Client: My target is an MxaD family protein from a Cellvibrionales bacterium, possibly just one domain of it.

Target sequence: MVELTVIRNISASIDTVWAVLDDYGNLSWIPGADNVEVIGEGVGMTRRLHMPGLDSPIDETLTAKDIAAKTFSYTIPKNAVIPFDDYNATVSVTGDGGSATVNWYCSFDQGDVPEADAKSMIEGSYTMMLDALADKLEA

My starting design is a three-helix minibinder of 69 residues: DEEELKELVKSLFFFASIGGLLFFRADFGKEFEEFRKAALEAVKNPDKKSYENLMKHYDKFMKKYKEKQ

Predicted starting complex, target first:
């Protein structure tokens, strides 16, 4: 099992950052995230991601949300494309005085993939997406 | 044409950003990282050269990925 966390400080208010992330099915803050299906509402809802060149979509299912604490958790159900099991992630927003800190935590069973490789690849994805979020909100 | 190419580049950027969740195997991690870097460059400096470089690295990565399936 692997655990990792990426932390990104964004020069925008907690409420501004949370409002974007709270809208779970809306990934428009990431360039090119136009092909996202939304299935259901509230806890249990799924955002279904379609990728160029892949036949199978990736489902991300919301498992918990606490609006007062500004946190939510989600899973990626097992499928033929994902090389890991038991992926669980938690996103939270904290901050002070007009800046916000996004904490993106996950855990998963990496199987036979070396831990350092799995961490590096997922940290890269989280960083790339959080940089896009910051670019949108700090403009 | 130009607008279709811009939309394709954005779609490949999304693929590159999510792809760490899909492609964290050593067999093609290098090709994926090169593709991810090209996607970042294409968004930062959108021009014909950066778009062509992105397409080149996407094709290279996808070829390697499909060989390993």
């Amino acid at each position: 099992m692997v655990e990792l966390t990426v932390i990104r400080n964004i020069s925008a208010s907690i409420d501004t950052v949370w409002a974007v992330l709270d809208d779970y099915g809306n990934l428009s803050w990431i360039p090119g995230a136009d092909n996202v299906e939304v299935i259901g509402e509230g806890v249990g809802m799924t955002r279904r991601l379609h990728m160029p060149g892949l036949d199978s979509p990736i489902d991300e299912t919301l498992t918990a949300k606490d609006i007062a604490a500004k946190t939510f958790s989600y899973t990626i159900p097992k499928n033929a494309v994902i090389p890991f099991d038991d992926y669980n992630a938690t996103v939270s927003v904290t901050g002070d005085g007009g800046s916000a800190t996004v904490n993106w935590y996950c855990s998963f069973d990496q199987g036979d993939v070396p831990e350092a490789d799995a961490k590096s690849m997922i940290e890269g994805s989280y960083t790339m997406m959080l940089d896009a979020l910051a670019d949108k909100l700090e403009a | 044409d130009e607008e279709e190419l811009k939309e394709l580049v954005k779609s490949l950027f999304f693929f590159a950003s999510i792809g760490g969740l899909l492609f964290f195997r050593a067999d093609f991690g290098k090709e994926f990282e090169e593709f991810r870097k090209a996607a970042l460059e294409a968004v930062k400096n959108p021009d014909k050269k950066s778009y062509e470089n992105l397409m080149k690295h996407y094709d290279k990565f996808m070829k390697k990925y499909k060989e390993k399936q």

Where does it sit?

Consultant: On a largely hydrophobic site formed by a target helix, including Met121, Ser125 and Met128, and nearby loops and strands. Every structure and binding effect here is computed, not measured. Each mutant changes the binder and is compared with the working design, the best so far.

Client: Binder Asn45, in a loop, has no steady target contact. Should I prioritize Asn45→Lys?

Consultant: No particular reason; predicted binding is unchanged. Lysine finds no partner either.

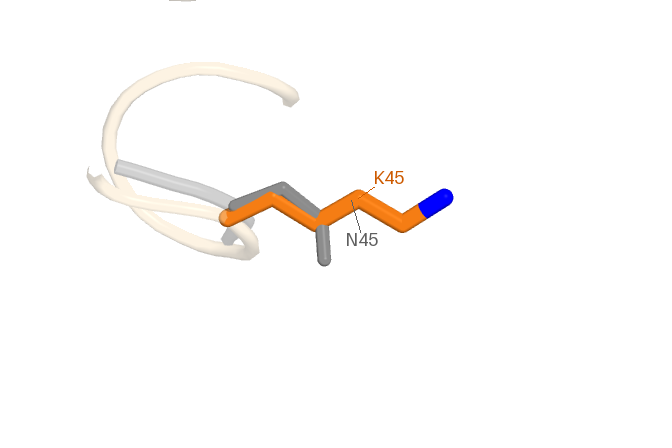
Asn45→Lys, with no target residue close enough to draw; close-ups show old side chains gray, new ones orange and target residues blue. The close-ups each come from a single predicted structure, whose polar contacts are dashed; only those that persist from model to model count as bonds in the text.

Client: Loop residue Arg25 grazes target Asp112 and Val113. Is the interaction likely to be reinforced by Arg25→Tyr?

Consultant: No, it's predicted to be undermined. Tyrosine makes no steady contact, and the pose changes. Losing a positive charge near the aspartate may matter.

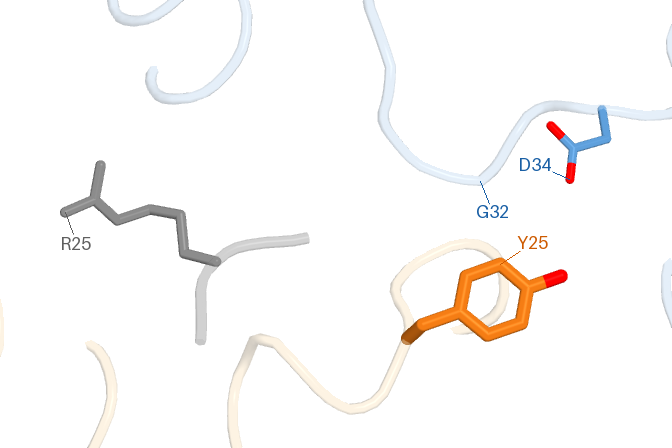
Arg25→Tyr with target Gly32 and Asp34, the old binder laid onto the new pose.

Client: In helix 1, Leu22 meets target Ile58, Val81 and Ile82. Is the Leu22→Ile mutant worse at binding?

Consultant: No, they're predicted to be comparable. Isoleucine loses Ile82 but keeps the other two, apparently enough for this greasy patch.

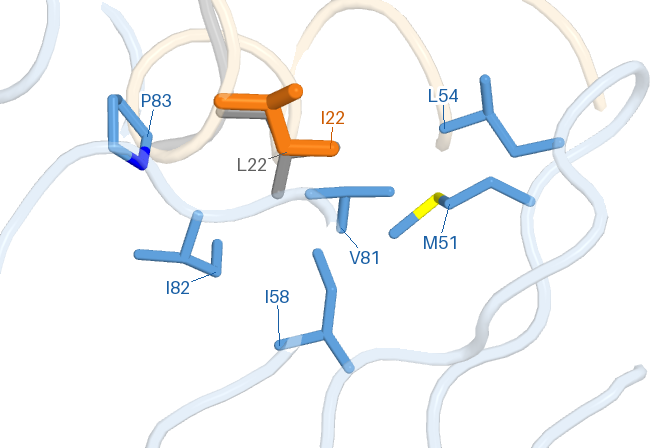
Leu22→Ile with target Ile58, Val81 and Ile82.

Client: In helix 1, Phe13 touches target Pro31 and Met128, and Phe15 touches target Met51, Pro52 and Leu54. Gly29, in helix 2, has no steady contact. Give me a call on Phe13→Tyr, Phe15→Leu and Gly29→Ile: keep, cut, or indifferent?

Consultant: Keep; predicted binding improves, making this the working design. Tyr13 holds the same partners, Leu15 gives up Leu54, and Ile29 reaches target Asp117 and Met121. That added packing could help, but the changes can't be credited separately.

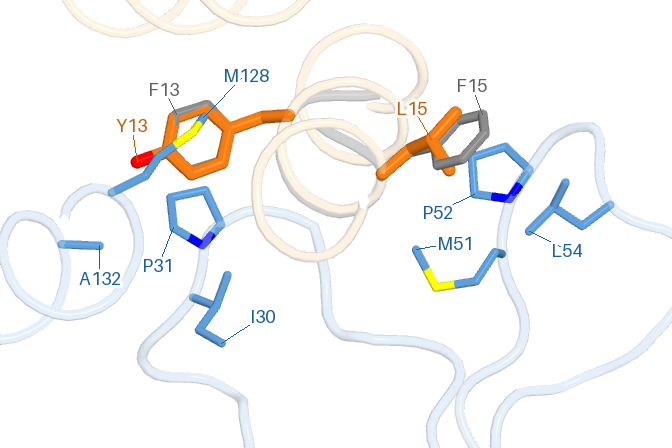
Phe15→Leu and Phe13→Tyr with target Pro31, Met51, Pro52 and Met128.

Client: Ser17, in helix 1, rests against target Met128, its backbone hydrogen-bonded to target Ser125. Leu22 still meets its three partners. What does Ser17→Ala with Leu22→Ile do to the strength of the complex?

Consultant: It's predicted to strengthen it, so both carry forward. Ala17 keeps both interactions, and Ile22 again drops Ile82. Alanine favors helices and suits nonpolar surroundings, so it may be the contributor, though Ile22 alone was neutral only in an earlier design.

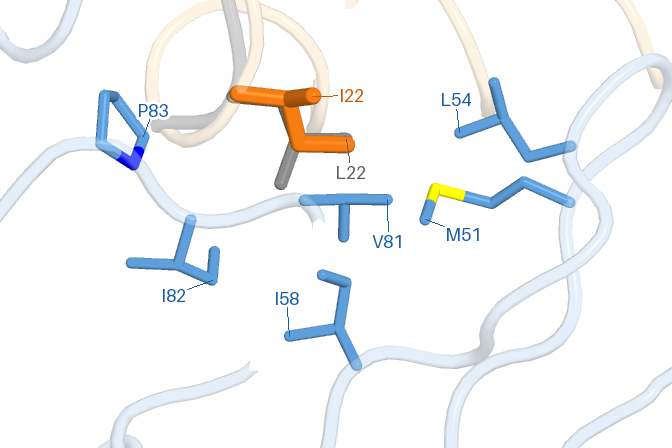
Leu22→Ile with target Leu54, Ile58, Val81 and Ile82.

Client: Tyr13 touches target Pro31 and Met128. In the following loop, Phe23 touches target Leu54, and Phe24 nestles among target Pro83, Phe84, Val113, Ala118 and Met121. Should I prioritize Tyr13→Leu, Phe23→Arg and Phe24→Met together?

Consultant: No; predicted binding falls sharply. The mutant has no reliable placement, so its contacts can't be read. Removing three aromatic rings and adding a charge may be too much at once.

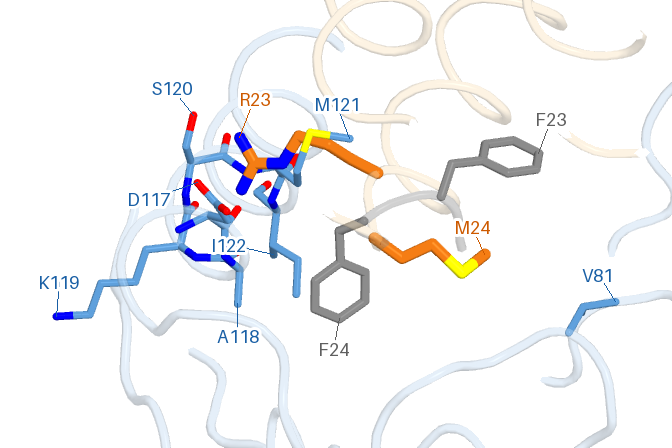
Phe24→Met and Phe23→Arg laid onto the earlier pose, with target Val81, Ala118, Met121 and Ile122.

Client: Arg36, in helix 2, hydrogen-bonds to the backbone of target Met121 and lies against Gly124 and Met128. Is Arg36→Met likely to reinforce the interaction?

Consultant: No, it likely undermines it in the prediction. Methionine touches all three but can't donate the hydrogen bond, a plausible cause. Binder Gly20 also loses its backbone bond to target Ser125.

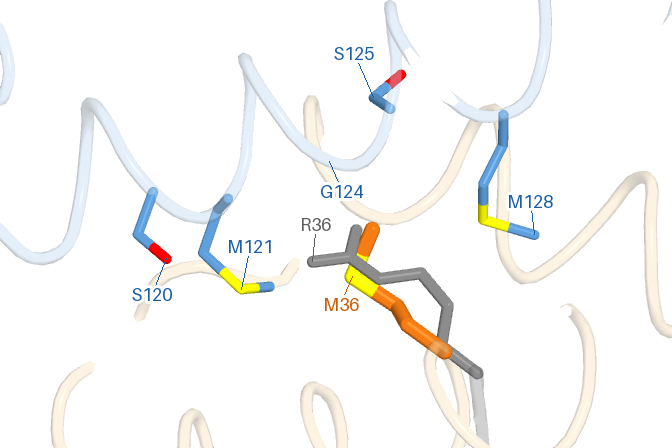
Arg36→Met with target Met121, Gly124, Ser125 and Met128.

Client: Ile18, in helix 1, contacts target Leu49, Met51 and Met129. Is the Ile18→Tyr mutant a worse binder?

Consultant: No, it's predicted to be better, and becomes the working design. Tyrosine keeps those contacts, reaches target Ile58 and hydrogen-bonds to target Glu60. The pocket seems to suit a long hydrophobic side chain with a polar tip.

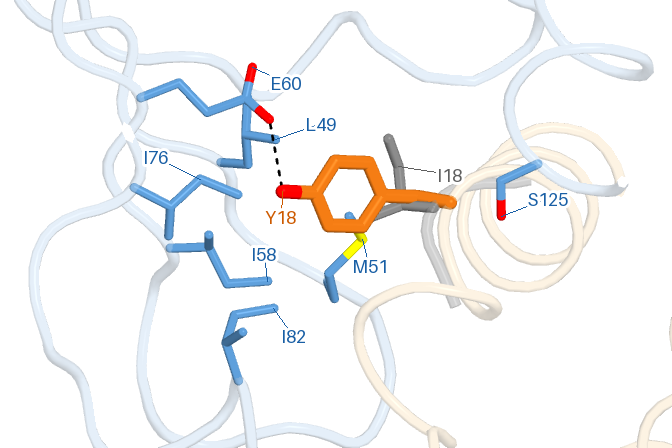
Ile18→Tyr with target Leu49, Met51, Ile58 and Glu60.

Client: Arg36 now hydrogen-bonds to target Ser125, still touching Gly124 and Met128. What's your call on Arg36→Met here?

Consultant: Cut; predicted binding worsens greatly. Methionine retains only Met128. In both settings, hydrophobic bulk seems a poor substitute for arginine's hydrogen bond.

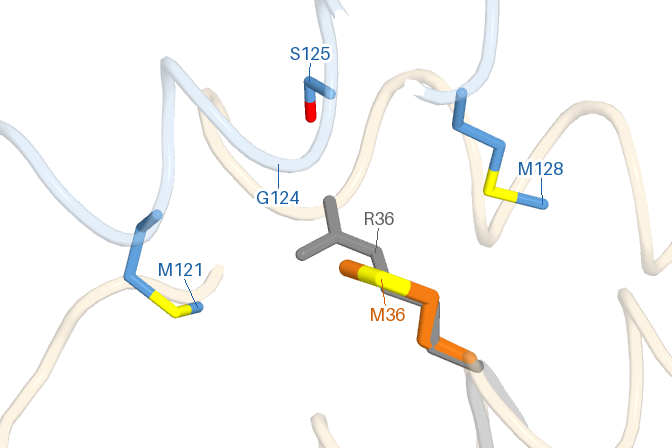
Arg36→Met with target Gly124, Ser125 and Met128.

Client: Ser11, in helix 1, skims target Gly32 and Pro52, while Phe23 skims target Met121. What do Ser11→Lys and Phe23→Tyr do to the complex?

Consultant: Nothing notable to its predicted strength. Lys11 settles against Pro52 while binder Leu12 and Leu15 lose it, perhaps an even trade. Tyr23 stays peripheral.

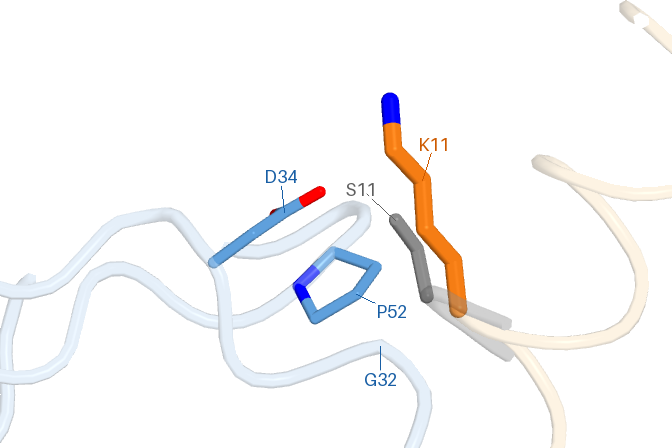
Ser11→Lys with target Gly32, Asp34 and Pro52.

Client: In helix 1, Leu12 touches target Pro52, Gly19 grazes target Met121 and Ser125, and Leu21 sits among target Phe84, Tyr87 and Ile122. Should I prioritize Leu12→Trp, Gly19→Leu and Leu21→Met?

Consultant: No, deprioritize them; predicted binding drops steeply. Trp12 has no steady contact, Leu19 only brushes target Met51 and Leu54, and Met21 shifts to target Ser125, Tyr126 and Met129. The added bulk may displace the helix, though no single change is isolated.

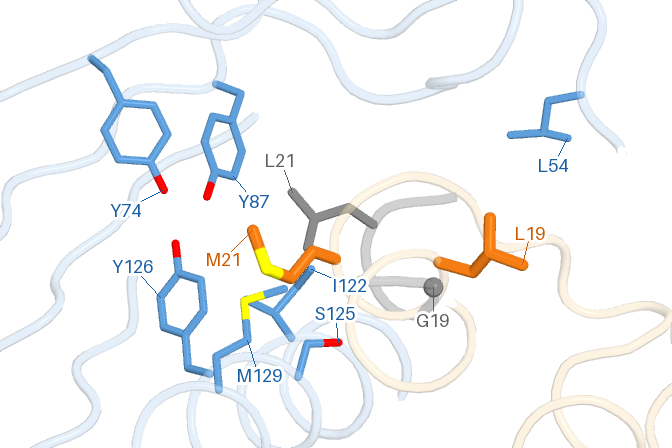
Leu21→Met and Gly19→Leu with target Leu54, Tyr87, Ile122, Ser125 and Met129.

Client: Tyr18 fills its pocket and bonds to target Glu60; Tyr65, in helix 3, just reaches target Leu54. Are Tyr18→Ile and Tyr65→Leu likely to reinforce the interaction?

Consultant: No, they're expected to undermine it badly. Ile18 loses target Ile58 and Glu60, and Leu65 has no steady contact. Undoing the earlier gain at 18 probably explains part of it.

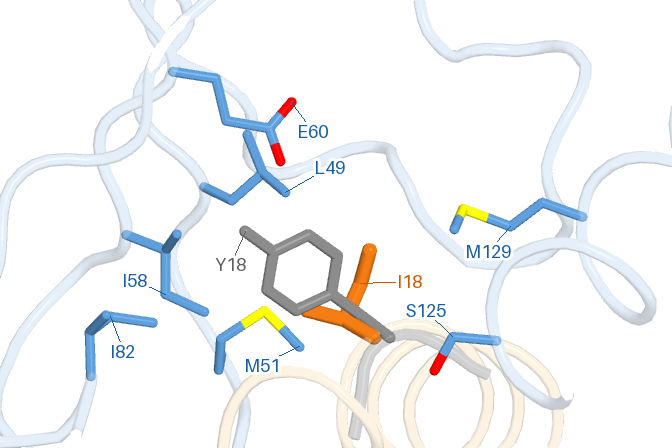
Tyr18→Ile with target Leu49, Met51, Ile58 and Glu60.

Client: Take Tyr18 again, plus loop residue Ala26, which grazes target Asp117, and Ile29, against target Asp117 and Met121. Is the mutant with Tyr18→Leu, Ala26→Pro and Ile29→Tyr worse?

Consultant: Yes, it's predicted to be worse. Pro26 skims target Pro114 and Asp117, and Tyr29 keeps the old partners. Leu18 misses target Ile58 and Glu60, making it the likeliest cause.

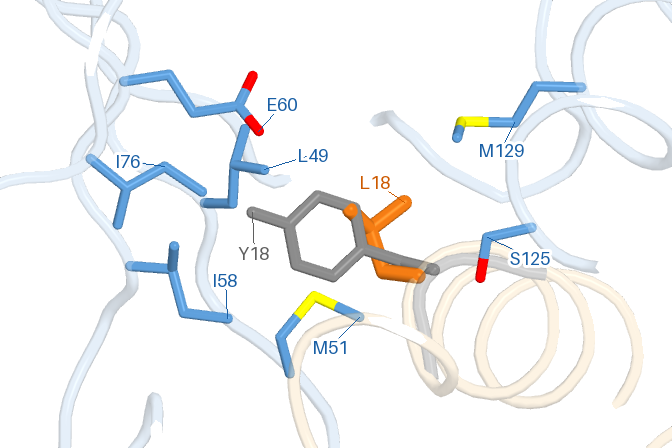
Tyr18→Leu with target Leu49, Met51, Ile58 and Glu60.

Client: Ser11 skims target Gly32 and Pro52; loop residue Phe28 has no steady contact. Keep, cut, or indifferent on Ser11→Glu with Phe28→Val?

Consultant: Indifferent; predicted binding is flat. Glu11 leans on Pro52 and Val28 stays clear of the target. Position 11 seems to tolerate either charge.

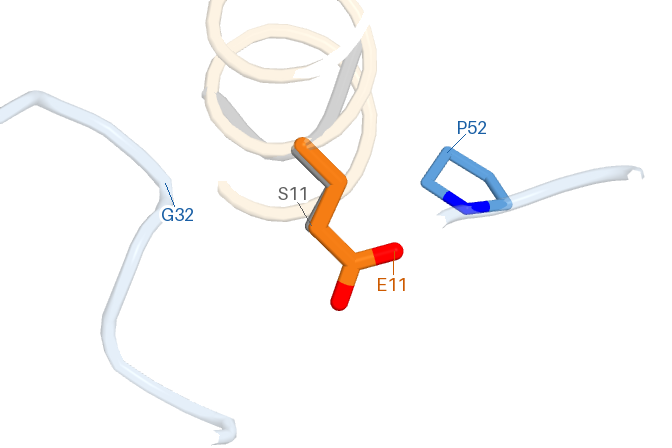
Ser11→Glu with target Gly32 and Pro52.

Client: Phe23 only brushes target Met121. What does Phe23→Pro do to the strength of the complex?

Consultant: It's predicted to weaken it. Proline gains target Pro83 and Phe84, but the pose shifts and binder Tyr18 loses target Ile58. Its rigid backbone may distort the turn out of helix 1.

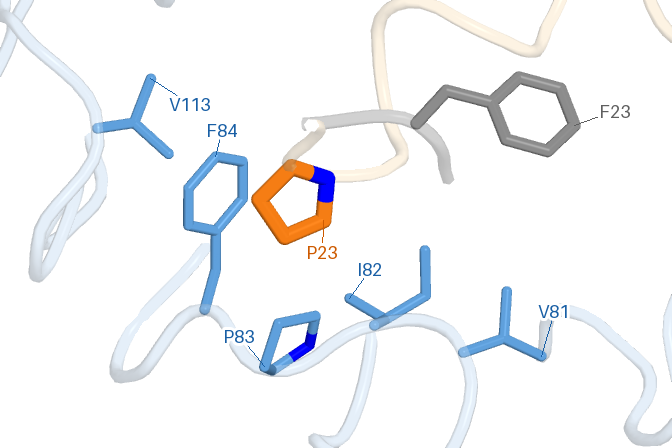
Phe23→Pro with target Pro83 and Phe84, the old binder laid onto the new pose.

Client: Ser11 remains near target Pro52, Tyr18 bonds to target Glu60, and Ile29 touches target Asp117 and Met121. Should I prioritize Ser11→Glu, Tyr18→Val and Ile29→Tyr?

Consultant: No; predicted binding falls. Glu11 stays marginal, Tyr29 keeps only Met121, and Val18 reaches just target Leu49 and Met51. An underfilled pocket again seems likely, though Tyr29 may contribute.

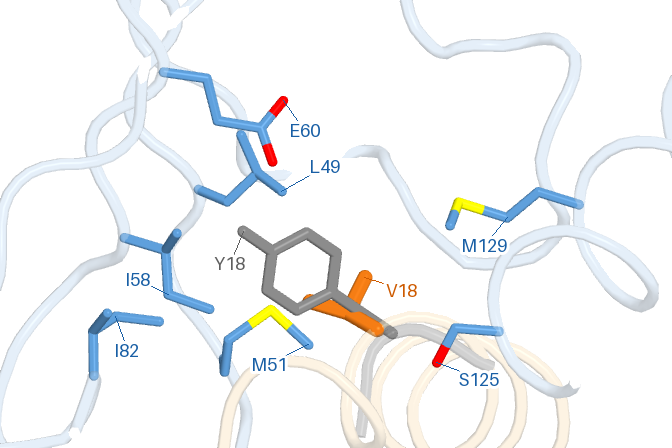
Tyr18→Val with target Leu49, Met51, Glu60 and Met129.

Client: In helix 1, Phe14 covers target Ile30, Gly32, Ala33 and Met51, while Ala17 sits by target Ser125 and Met128. Is the interaction likely to be reinforced by Phe14→Gln and Ala17→Leu?

Consultant: No, it's predicted to be heavily undermined. Gln14 loses Ile30, and Leu17 adds target Met129. A polar group on a greasy patch, crowding at 17, or both could be responsible.

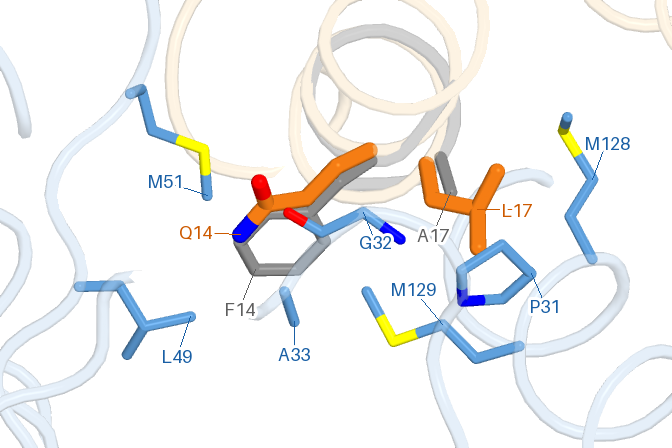
Phe14→Gln and Ala17→Leu with target Gly32, Ala33, Met51, Met128 and Met129.

Client: Phe24 fills its pocket, now also touching target Phe108, Gln110 and Ile122. Ala26 grazes target Asp117, and Ala39, in helix 2, has no steady contact. Is the mutant with Phe24→Met, Ala26→Pro and Ala39→Val worse?

Consultant: No, it's predicted to be better, and becomes the working design. Met24 keeps the pocket apart from Phe108 and Gln110, Pro26 meets target Pro114, and Val39 stays off the interface. Binder Arg25 gains a salt bridge to target Asp112, so the loop may be better seated. Met24 and Pro26 each appeared in weaker mutants, which shows why a group's result can't be pinned on every member.

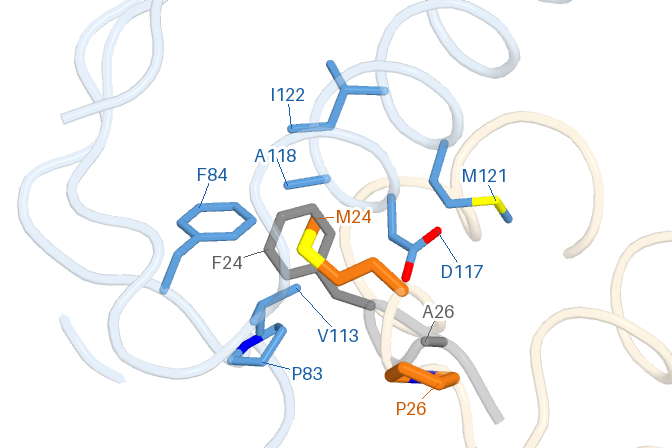
Phe24→Met and Ala26→Pro with target Pro83, Phe84, Val113, Ala118 and Met121.

Client: Phe14 covers the same patch as before, Glu33 in helix 2 touches target Met121, and Tyr65 touches target Leu54. Your call on Phe14→Tyr, Glu33→Ile and Tyr65→Trp?

Consultant: Indifferent; predicted binding is flat. Tyr14 trades target Ile30 for His50 and Pro52, while Ile33 and Trp65 keep the old partners. Gains and losses may cancel.

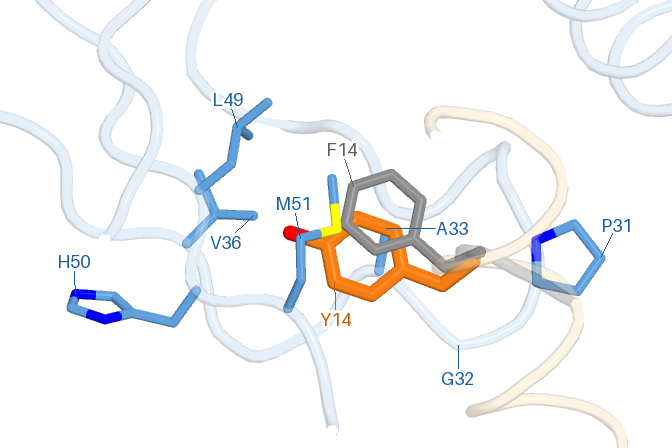
Phe14→Tyr with target Gly32, Ala33, His50 and Met51.

Client: Which design comes out best overall?

Consultant: The working design, carrying Phe13→Tyr, Phe15→Leu, Ser17→Ala, Ile18→Tyr, Leu22→Ile, Phe24→Met, Ala26→Pro, Gly29→Ile and Ala39→Val. It's predicted to bind far better than the start, with a confidently modelled interface.

Final sequence: DEEELKELVKSLYFLAAYGGLIFMRPDFIKEFEEFRKAVLEAVKNPDKKSYENLMKHYDKFMKKYKEKQ

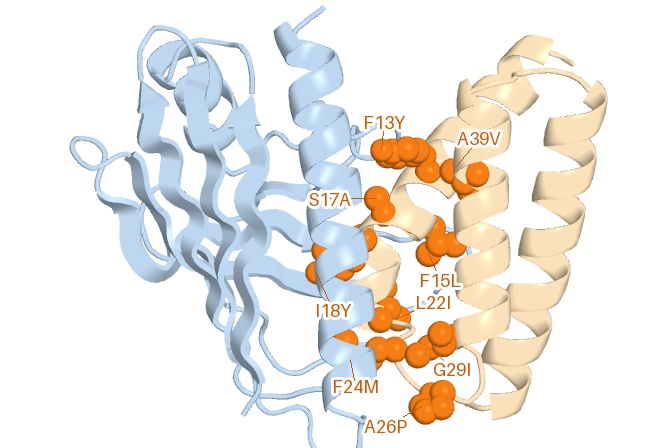
The final complex, target pale blue and binder pale orange, with side chains that differ from the start as orange spheres.

Client: So what does this target want from a binder?

Consultant: The predictions favor a hydrophobic helix 1 with well-placed hydrogen bonds. The clearest preferences are Tyr18, spanning the pocket to target Glu60, and Arg36, bonding to the target helix near Ser125. Evidence from grouped changes favors aromatics at binder 13 and 14, small residues at 17 and 19, and aliphatic side chains at 15, 21, 22 and 29. In the loop, the predictions favor Met24 in the pocket by target Phe84, Arg25 beside target Asp112 and Pro26 against target Pro114. Binder positions 11, 28 and 45 look tolerant.

They argue against shortening Tyr18, swapping Arg36 for methionine or Arg25 for tyrosine, and putting proline at 23. Less certainly, they disfavor glutamine at 14 and bulk at 17 or 19.